Target, the DNA repair protein RadC from Sphingobium: MEGVFNLFTGLRHERIHFLFFDERGEARGNLYFDGCINAAQFDLALVLRSALLRDASSIVVAHNHPGGRPEPSSADVASTLRIIEACKMVGISCSDHLIVAAHNIFSFREQGLM

Starting design, a 94-residue minibinder: DEERRAQRRLEKALDDVVRLLEAGSIRGVFDALERYGVDLDPSDPRARPLKRLIKFLGREAAAKGLISAEKVEDILDAKNLPEFLRDLAEEAAR

The site on the target is a hydrophobic patch formed largely by the helical residues A45, L48, L52, L53, M89 and V90, with charged D43, R49 and D55 alongside. The binder covers it with helices 1 and 3. All the structures here are computed, and each effect reflects how a structure prediction model scores the interface, with nothing measured. Below, target residues are labelled as such, and all others belong to the binder.

## Candidate 1: L10K/E11M/L21N/L57D

L10 and E11 lie against target L53, while L21 rests on target M89 and L57 just grazes it. With all four replaced, the modelled interaction gets weaker, and the binder cannot be placed reliably. Three leucines have become polar or charged beside hydrophobic target residues, a plausible cost, though no single mutation can be blamed.

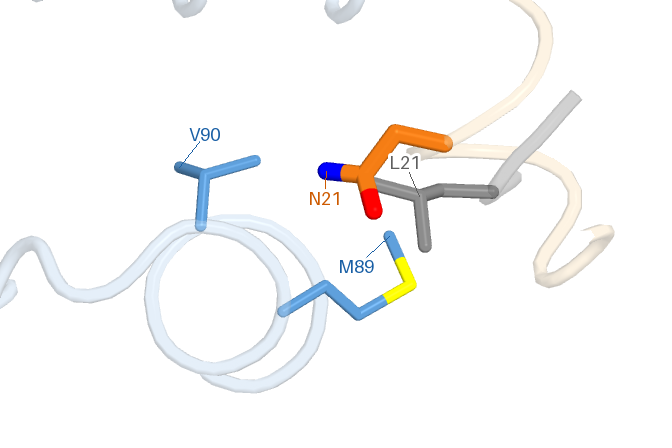
L21N near target M89 and V90, overlaid on the earlier pose, with the old side chain in gray, the new one in orange and target residues in blue. In every panel, a dashed line is a polar contact in that particular model; the description keeps to bonds found in a majority of the models.

## Candidate 2: V18E/E22V/R48H

V18 sits against target A45 and L48, E22 hydrogen-bonds to the backbone of target A45, and R48 forms a salt bridge with target D55. This candidate is a far poorer predicted binder, with no dependable pose. A carboxylate in the hydrophobic patch is probably costly, and neither valine nor histidine is likely to preserve the polar contact it inherits.

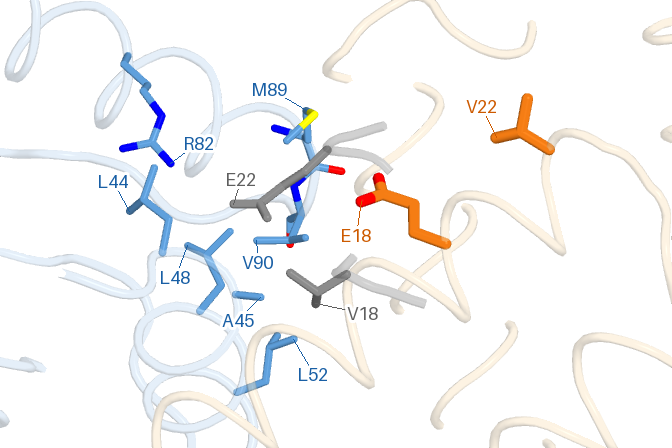
V18E/E22V on the earlier pose, with target residues including A45, L48 and M89.

## Candidate 3: R19E/R48H/F56L

R19 and R48 pair with target D43 and D55 respectively, and F56 covers target V90 and G91. The combination is predicted to be very damaging. The new contacts are uncertain, but I suspect that a negative charge near target D43, a second missing arginine and the loss of the aromatic ring add up.

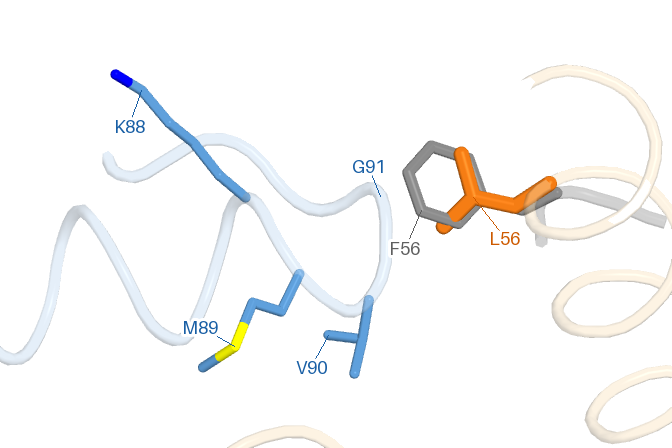
F56L beside target K88, M89, V90 and G91.

## Candidate 4: L14W

L14 nestles among target R49, L52 and L53. Tryptophan here is inferior by the score and leaves the docking uncertain. Since the side chain is still hydrophobic, shape is the likely problem: the rigid indole may not fit a space that suits leucine.

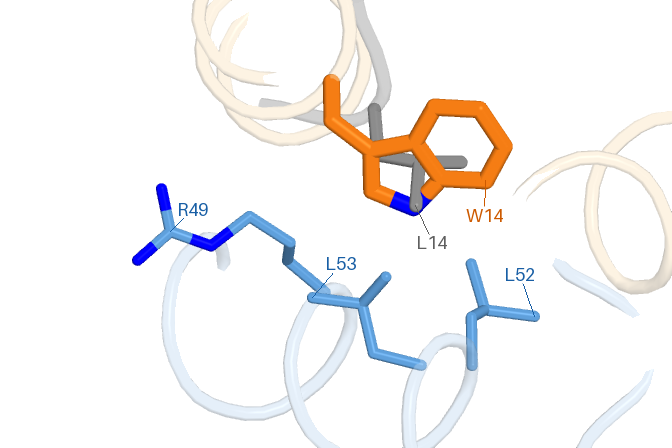
L14W superimposed on the earlier pose, among target R49, L52 and L53.

## Candidate 5: D15Q/V18W/F56V

D15 only brushes target A45 and R49, whereas V18 presses on target A45 and L48, and F56 on target V90 and G91. The modelled interaction gets much weaker, and no clear arrangement emerges. Tryptophan may crowd one part of the patch while valine leaves another uncovered.

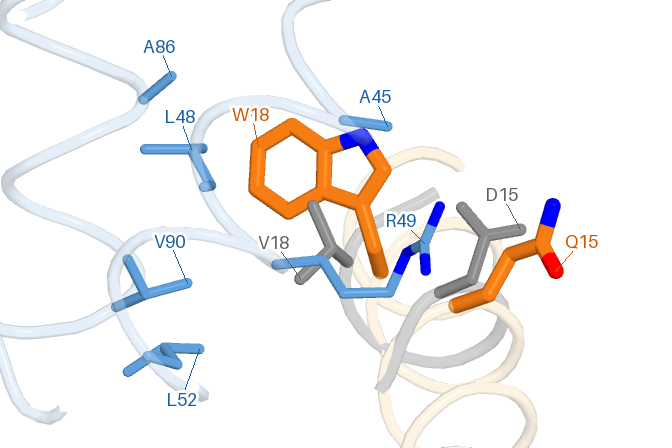
V18W and D15Q, with target residues including A45, L48 and R49.

## Candidate 6: L14I/L21H/R52M

L14 contacts target R49, L52 and L53, and L21 meets target M89. R52 both pairs with target D55 and hydrogen-bonds to the backbone of target A56. The three mutations are predicted to be strongly deleterious. Without a trustworthy pose I can only argue from chemistry: methionine cannot replace arginine's polar bonds, and the other two changes may disturb the leucine packing.

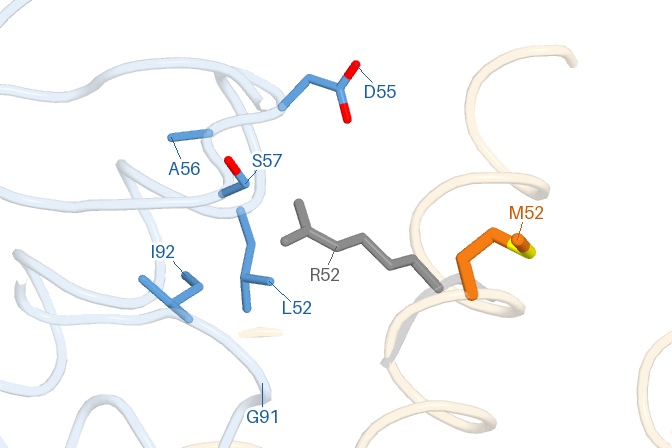
R52M laid onto the earlier pose, with nearby target residues including L52, D55 and A56.

## Candidate 7: V18M/R19V/L21K/E22Y

V18, R19 and E22 all touch target A45, R19 also pairs with target D43, and L21 leans on target M89. Rewriting this stretch of helix 1 gives a poorer predicted binder, whose placement is unresolved. Lost polar bonds or a lysine beside the hydrophobic patch could be responsible. The starting sequence remains the best design so far.

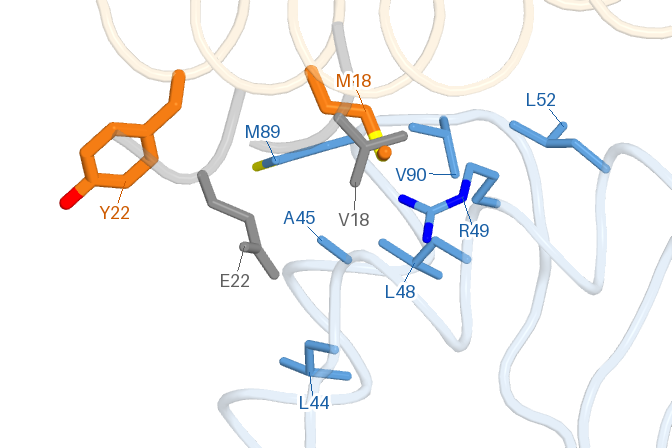
V18M and E22Y, with target residues including A45, L48 and M89.

## Candidate 8: V18I

V18, which contacts target A45 and L48, gains one carbon. The modelled interaction gets stronger, and V18I is carried forward. I18 keeps both contacts and also reaches target R49. Isoleucine probably fills a little spare room while retaining valine's branched, nonpolar character.

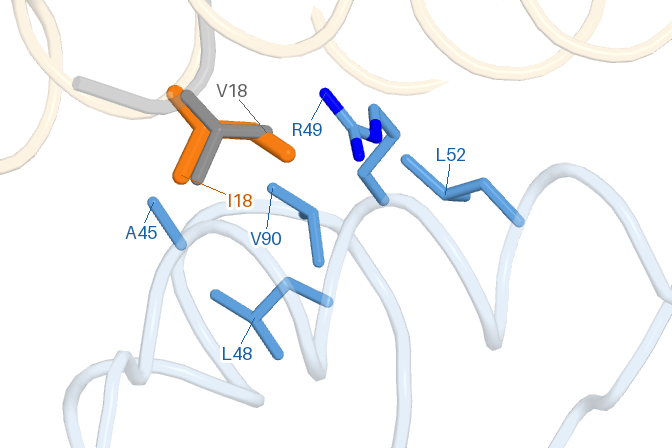
V18I among target A45, L48, R49, L52 and V90.

## Candidate 9: L21G

This mutation removes the side chain that rests on target M89. It is predicted to be deleterious. G21 hardly reaches the methionine, and although E11 gains a salt bridge with target R49 and R52 now lies against target L52, these apparently do not compensate. In this pose the leucine's packing seems useful, and glycine may also loosen the helix.

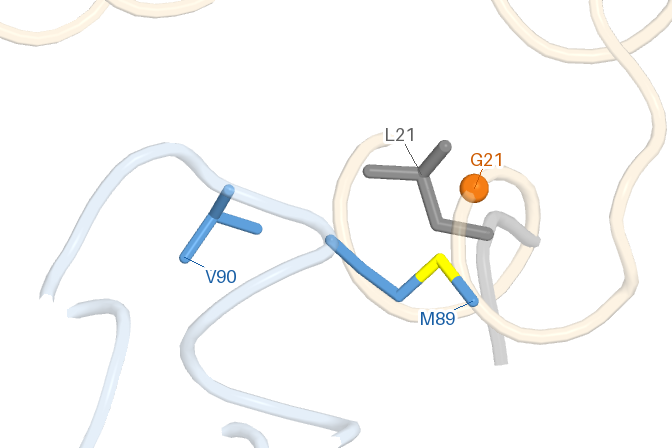
L21G next to target M89 and V90.

## Candidate 10: R19L/L21W/E22R/F56N

In the best design so far, R19 contacts target D43 and A45, L21 and E22 both touch target M89, and F56 covers target V90 and G91. The candidate is far inferior by the score.

L19 has no lasting partner, so the salt bridge is gone, and I18 loses target R49. W21 and R22 still meet target M89, but R22 brings a positive charge close to target R82. N56 keeps the phenylalanine's neighbours while offering them a small polar amide. Worse electrostatics and poorer hydrophobic cover may both contribute.

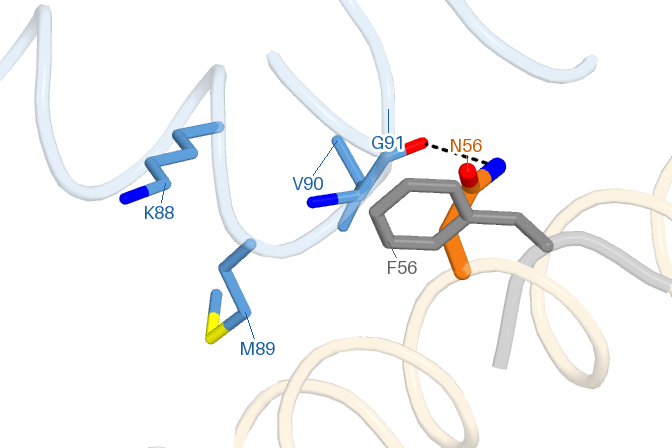
F56N with target K88, M89, V90 and G91.

## Candidate 11: L14I/R52Q

L14 now lies against target R49 and L53, while R52 bonds to target D55 and the backbone of target A56. Changing the pair is predicted to be highly damaging, and the complex has no well-defined geometry. Isoleucine's branch near the backbone may fit badly, or glutamine may be too short to stand in for arginine. As in candidate 6, the two positions change together, so their effects cannot be separated.

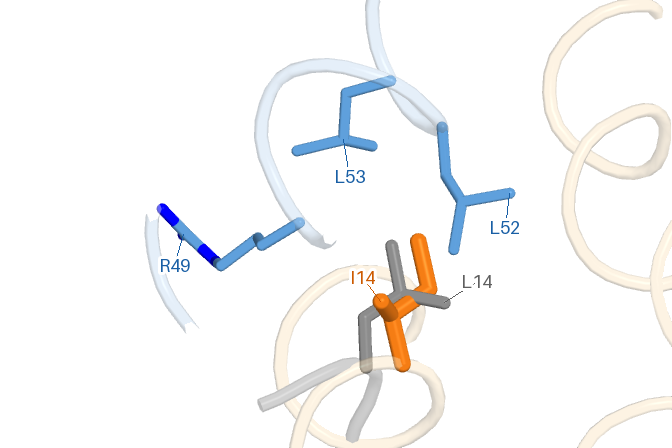
L14I beside target R49, L52 and L53.

## Candidate 12: Q7E

Q7 makes only glancing contact with target L53. The mutation is predicted to be neutral and is not kept. E7 finds no consistent partner, and E11 stops packing against target R49. Position 7 seems too peripheral in this pose to matter much.

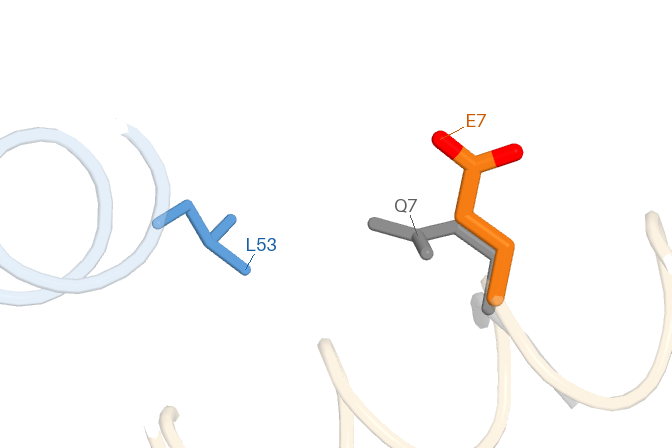
Q7E near target L53.

## Candidate 13: Q7E/E22Q/P49V

Q7 skims target L53, E22 touches target M89, and P49 sits on target L52 and L53. Together the mutations are predicted to be advantageous, and all three join V18I in the best design so far.

Q22 rests against target A86 and hydrogen-bonds to its backbone, V49 keeps the proline's partners, and E7 stays free. Elsewhere, E11 pairs with target R49, I18 reaches target L52 and L21 reaches target V90. L10 and E11 leave target L53, and R52 loses its salt bridge with target D55. Since Q7E alone is neutral, the gain probably comes from an uncharged amide beside the hydrophobic patch, from relieving helix 3 of a proline, or from both.

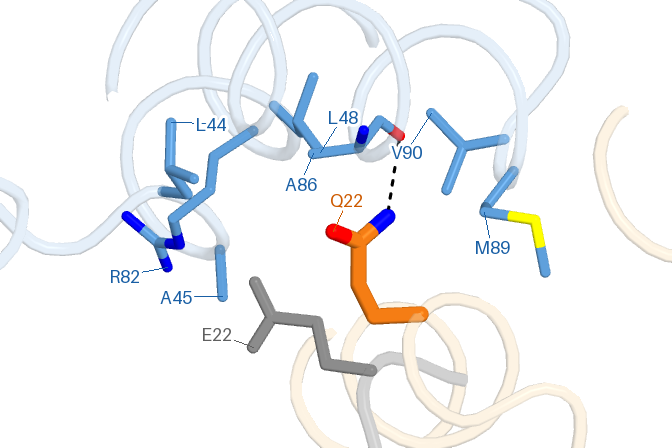
E22Q, with target residues including A45, R82, A86 and M89.

## Candidate 14: L14A/D15I/Q22S/V49P

L14 contacts target R49 and L53, D15 now forms a salt bridge with target R49, Q22 bonds to target A86, and V49 covers target L52 and L53. The result is a much poorer predicted binder that cannot be positioned with confidence. Alanine probably leaves a gap, isoleucine cannot form the salt bridge, and the other two mutations may undo the previous gain.

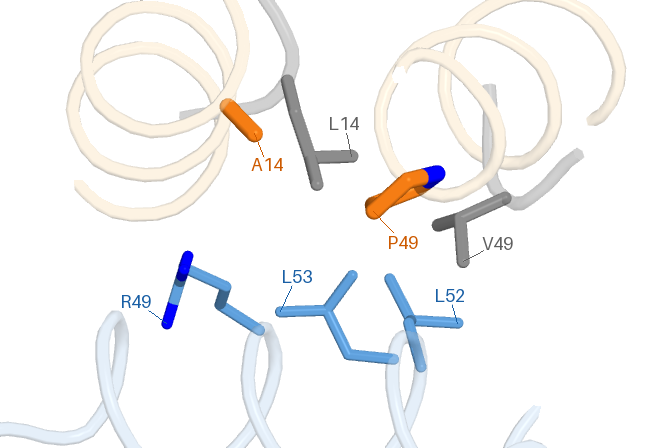
V49P and L14A around target R49, L52 and L53.

## Candidate 15: A13L/L21G/R46E/D74R

L21 touches target V90 and R46 touches target L53, while A13 and D74 have no regular contact with the target. The modelled interaction gets much stronger, and all four mutations are carried forward.

The binder shifts on the site. E7 now forms a salt bridge with target R49, and both E7 and L10 lie along that arginine. L14 lets go of target L53, and I18 of target A45 and R49. The new residues' own contacts do not explain the gain: G21 and E46 only skim target M89 and L53 respectively, and L13 and R74 remain unengaged. L21G is deleterious alone in candidate 9, so its effect may depend on context, or the other mutations may outweigh it.

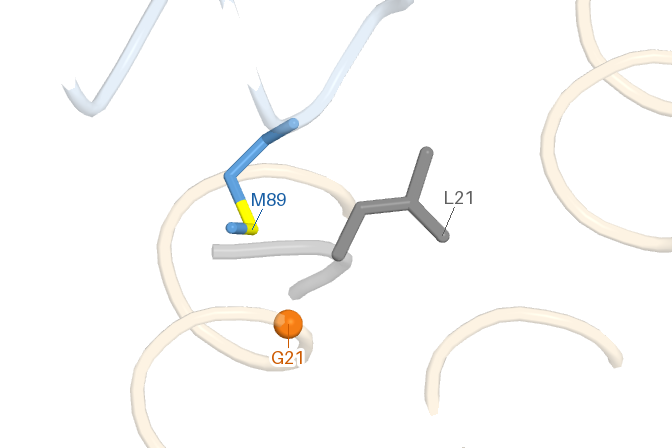
L21G near target M89, with the old binder laid onto the new pose.

## Candidate 16: L57R/L76E

L57 scarcely reaches target M89, and L76 makes no persistent contact. This pair is predicted to be beneficial and is kept. R57 hydrogen-bonds to the backbone of target M89, and neighbouring F56 extends its packing to target K88 and M89. The long arginine plausibly secures this edge of the interface. E76 does not engage the target, though an indirect contribution cannot be excluded.

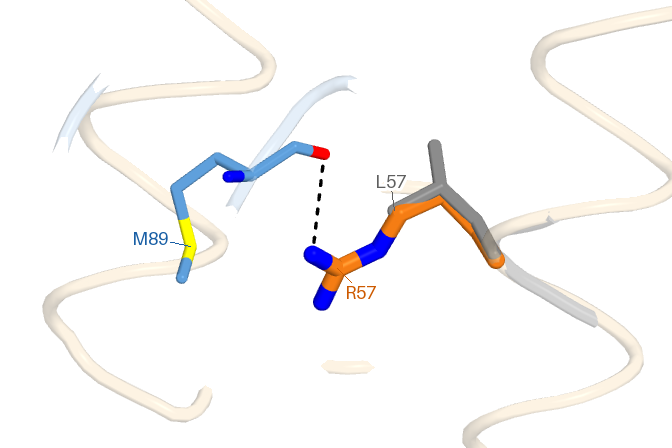
L57R beside target M89.

## The final design

Candidate 16 is the best overall and a far better predicted binder than the start. It carries Q7E/A13L/V18I/L21G/E22Q/R46E/P49V/L57R/D74R/L76E.

Final sequence: DEERRAERRLEKLLDDVIRLGQAGSIRGVFDALERYGVDLDPSDPEARVLKRLIKFRGREAAAKGLISAEKVERIEDAKNLPEFLRDLAEEAAR

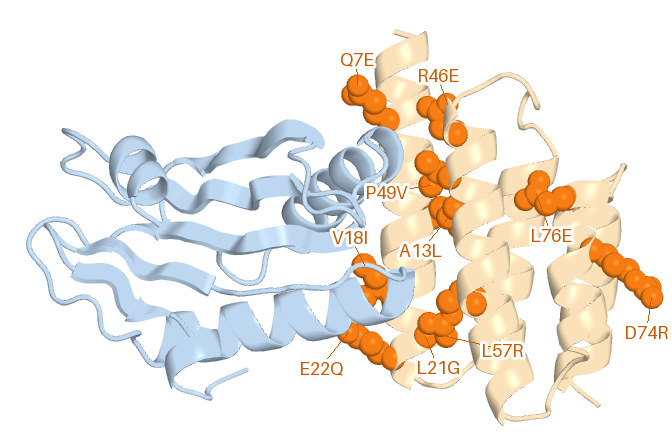
The whole final complex, with the target in pale blue, the binder in pale orange and side chains that differ from the start as orange spheres.

## What this target wants

The predictions favor a closely fitted hydrophobic centre. On helix 1, L14 lies against target L48, R49 and L52, and I18 against target A86 and M89. On helix 3, V49 covers target L52 and L53, the binder's own L53 meets target V90, and the ring of F56 spans target K88 to G91. Medium aliphatic side chains appear to suit positions 14, 18 and 49, with the cleanest evidence for isoleucine at 18. Every replacement of F56 accompanies a large predicted loss, though always alongside other mutations.

Around that centre, the predictions favor complementary charges and long hydrogen-bond donors. E7 and E11 pair with target R49, with L10 packed alongside, and R48 pairs with target D55. R48, R52 and R57 bond to the backbone of target L53, A56 and M89 respectively. Uncharged glutamine appears to suit position 22, which ends up against target M89.

They argue against tryptophan at 14 and, less directly, against other substitutions there, charge or great bulk at 18, a positive charge near target R82, and loss of the arginines at 48 and 52. Positions 7 and 21 are best judged in the pose at hand, because their predicted contacts change as the binder settles differently on the site.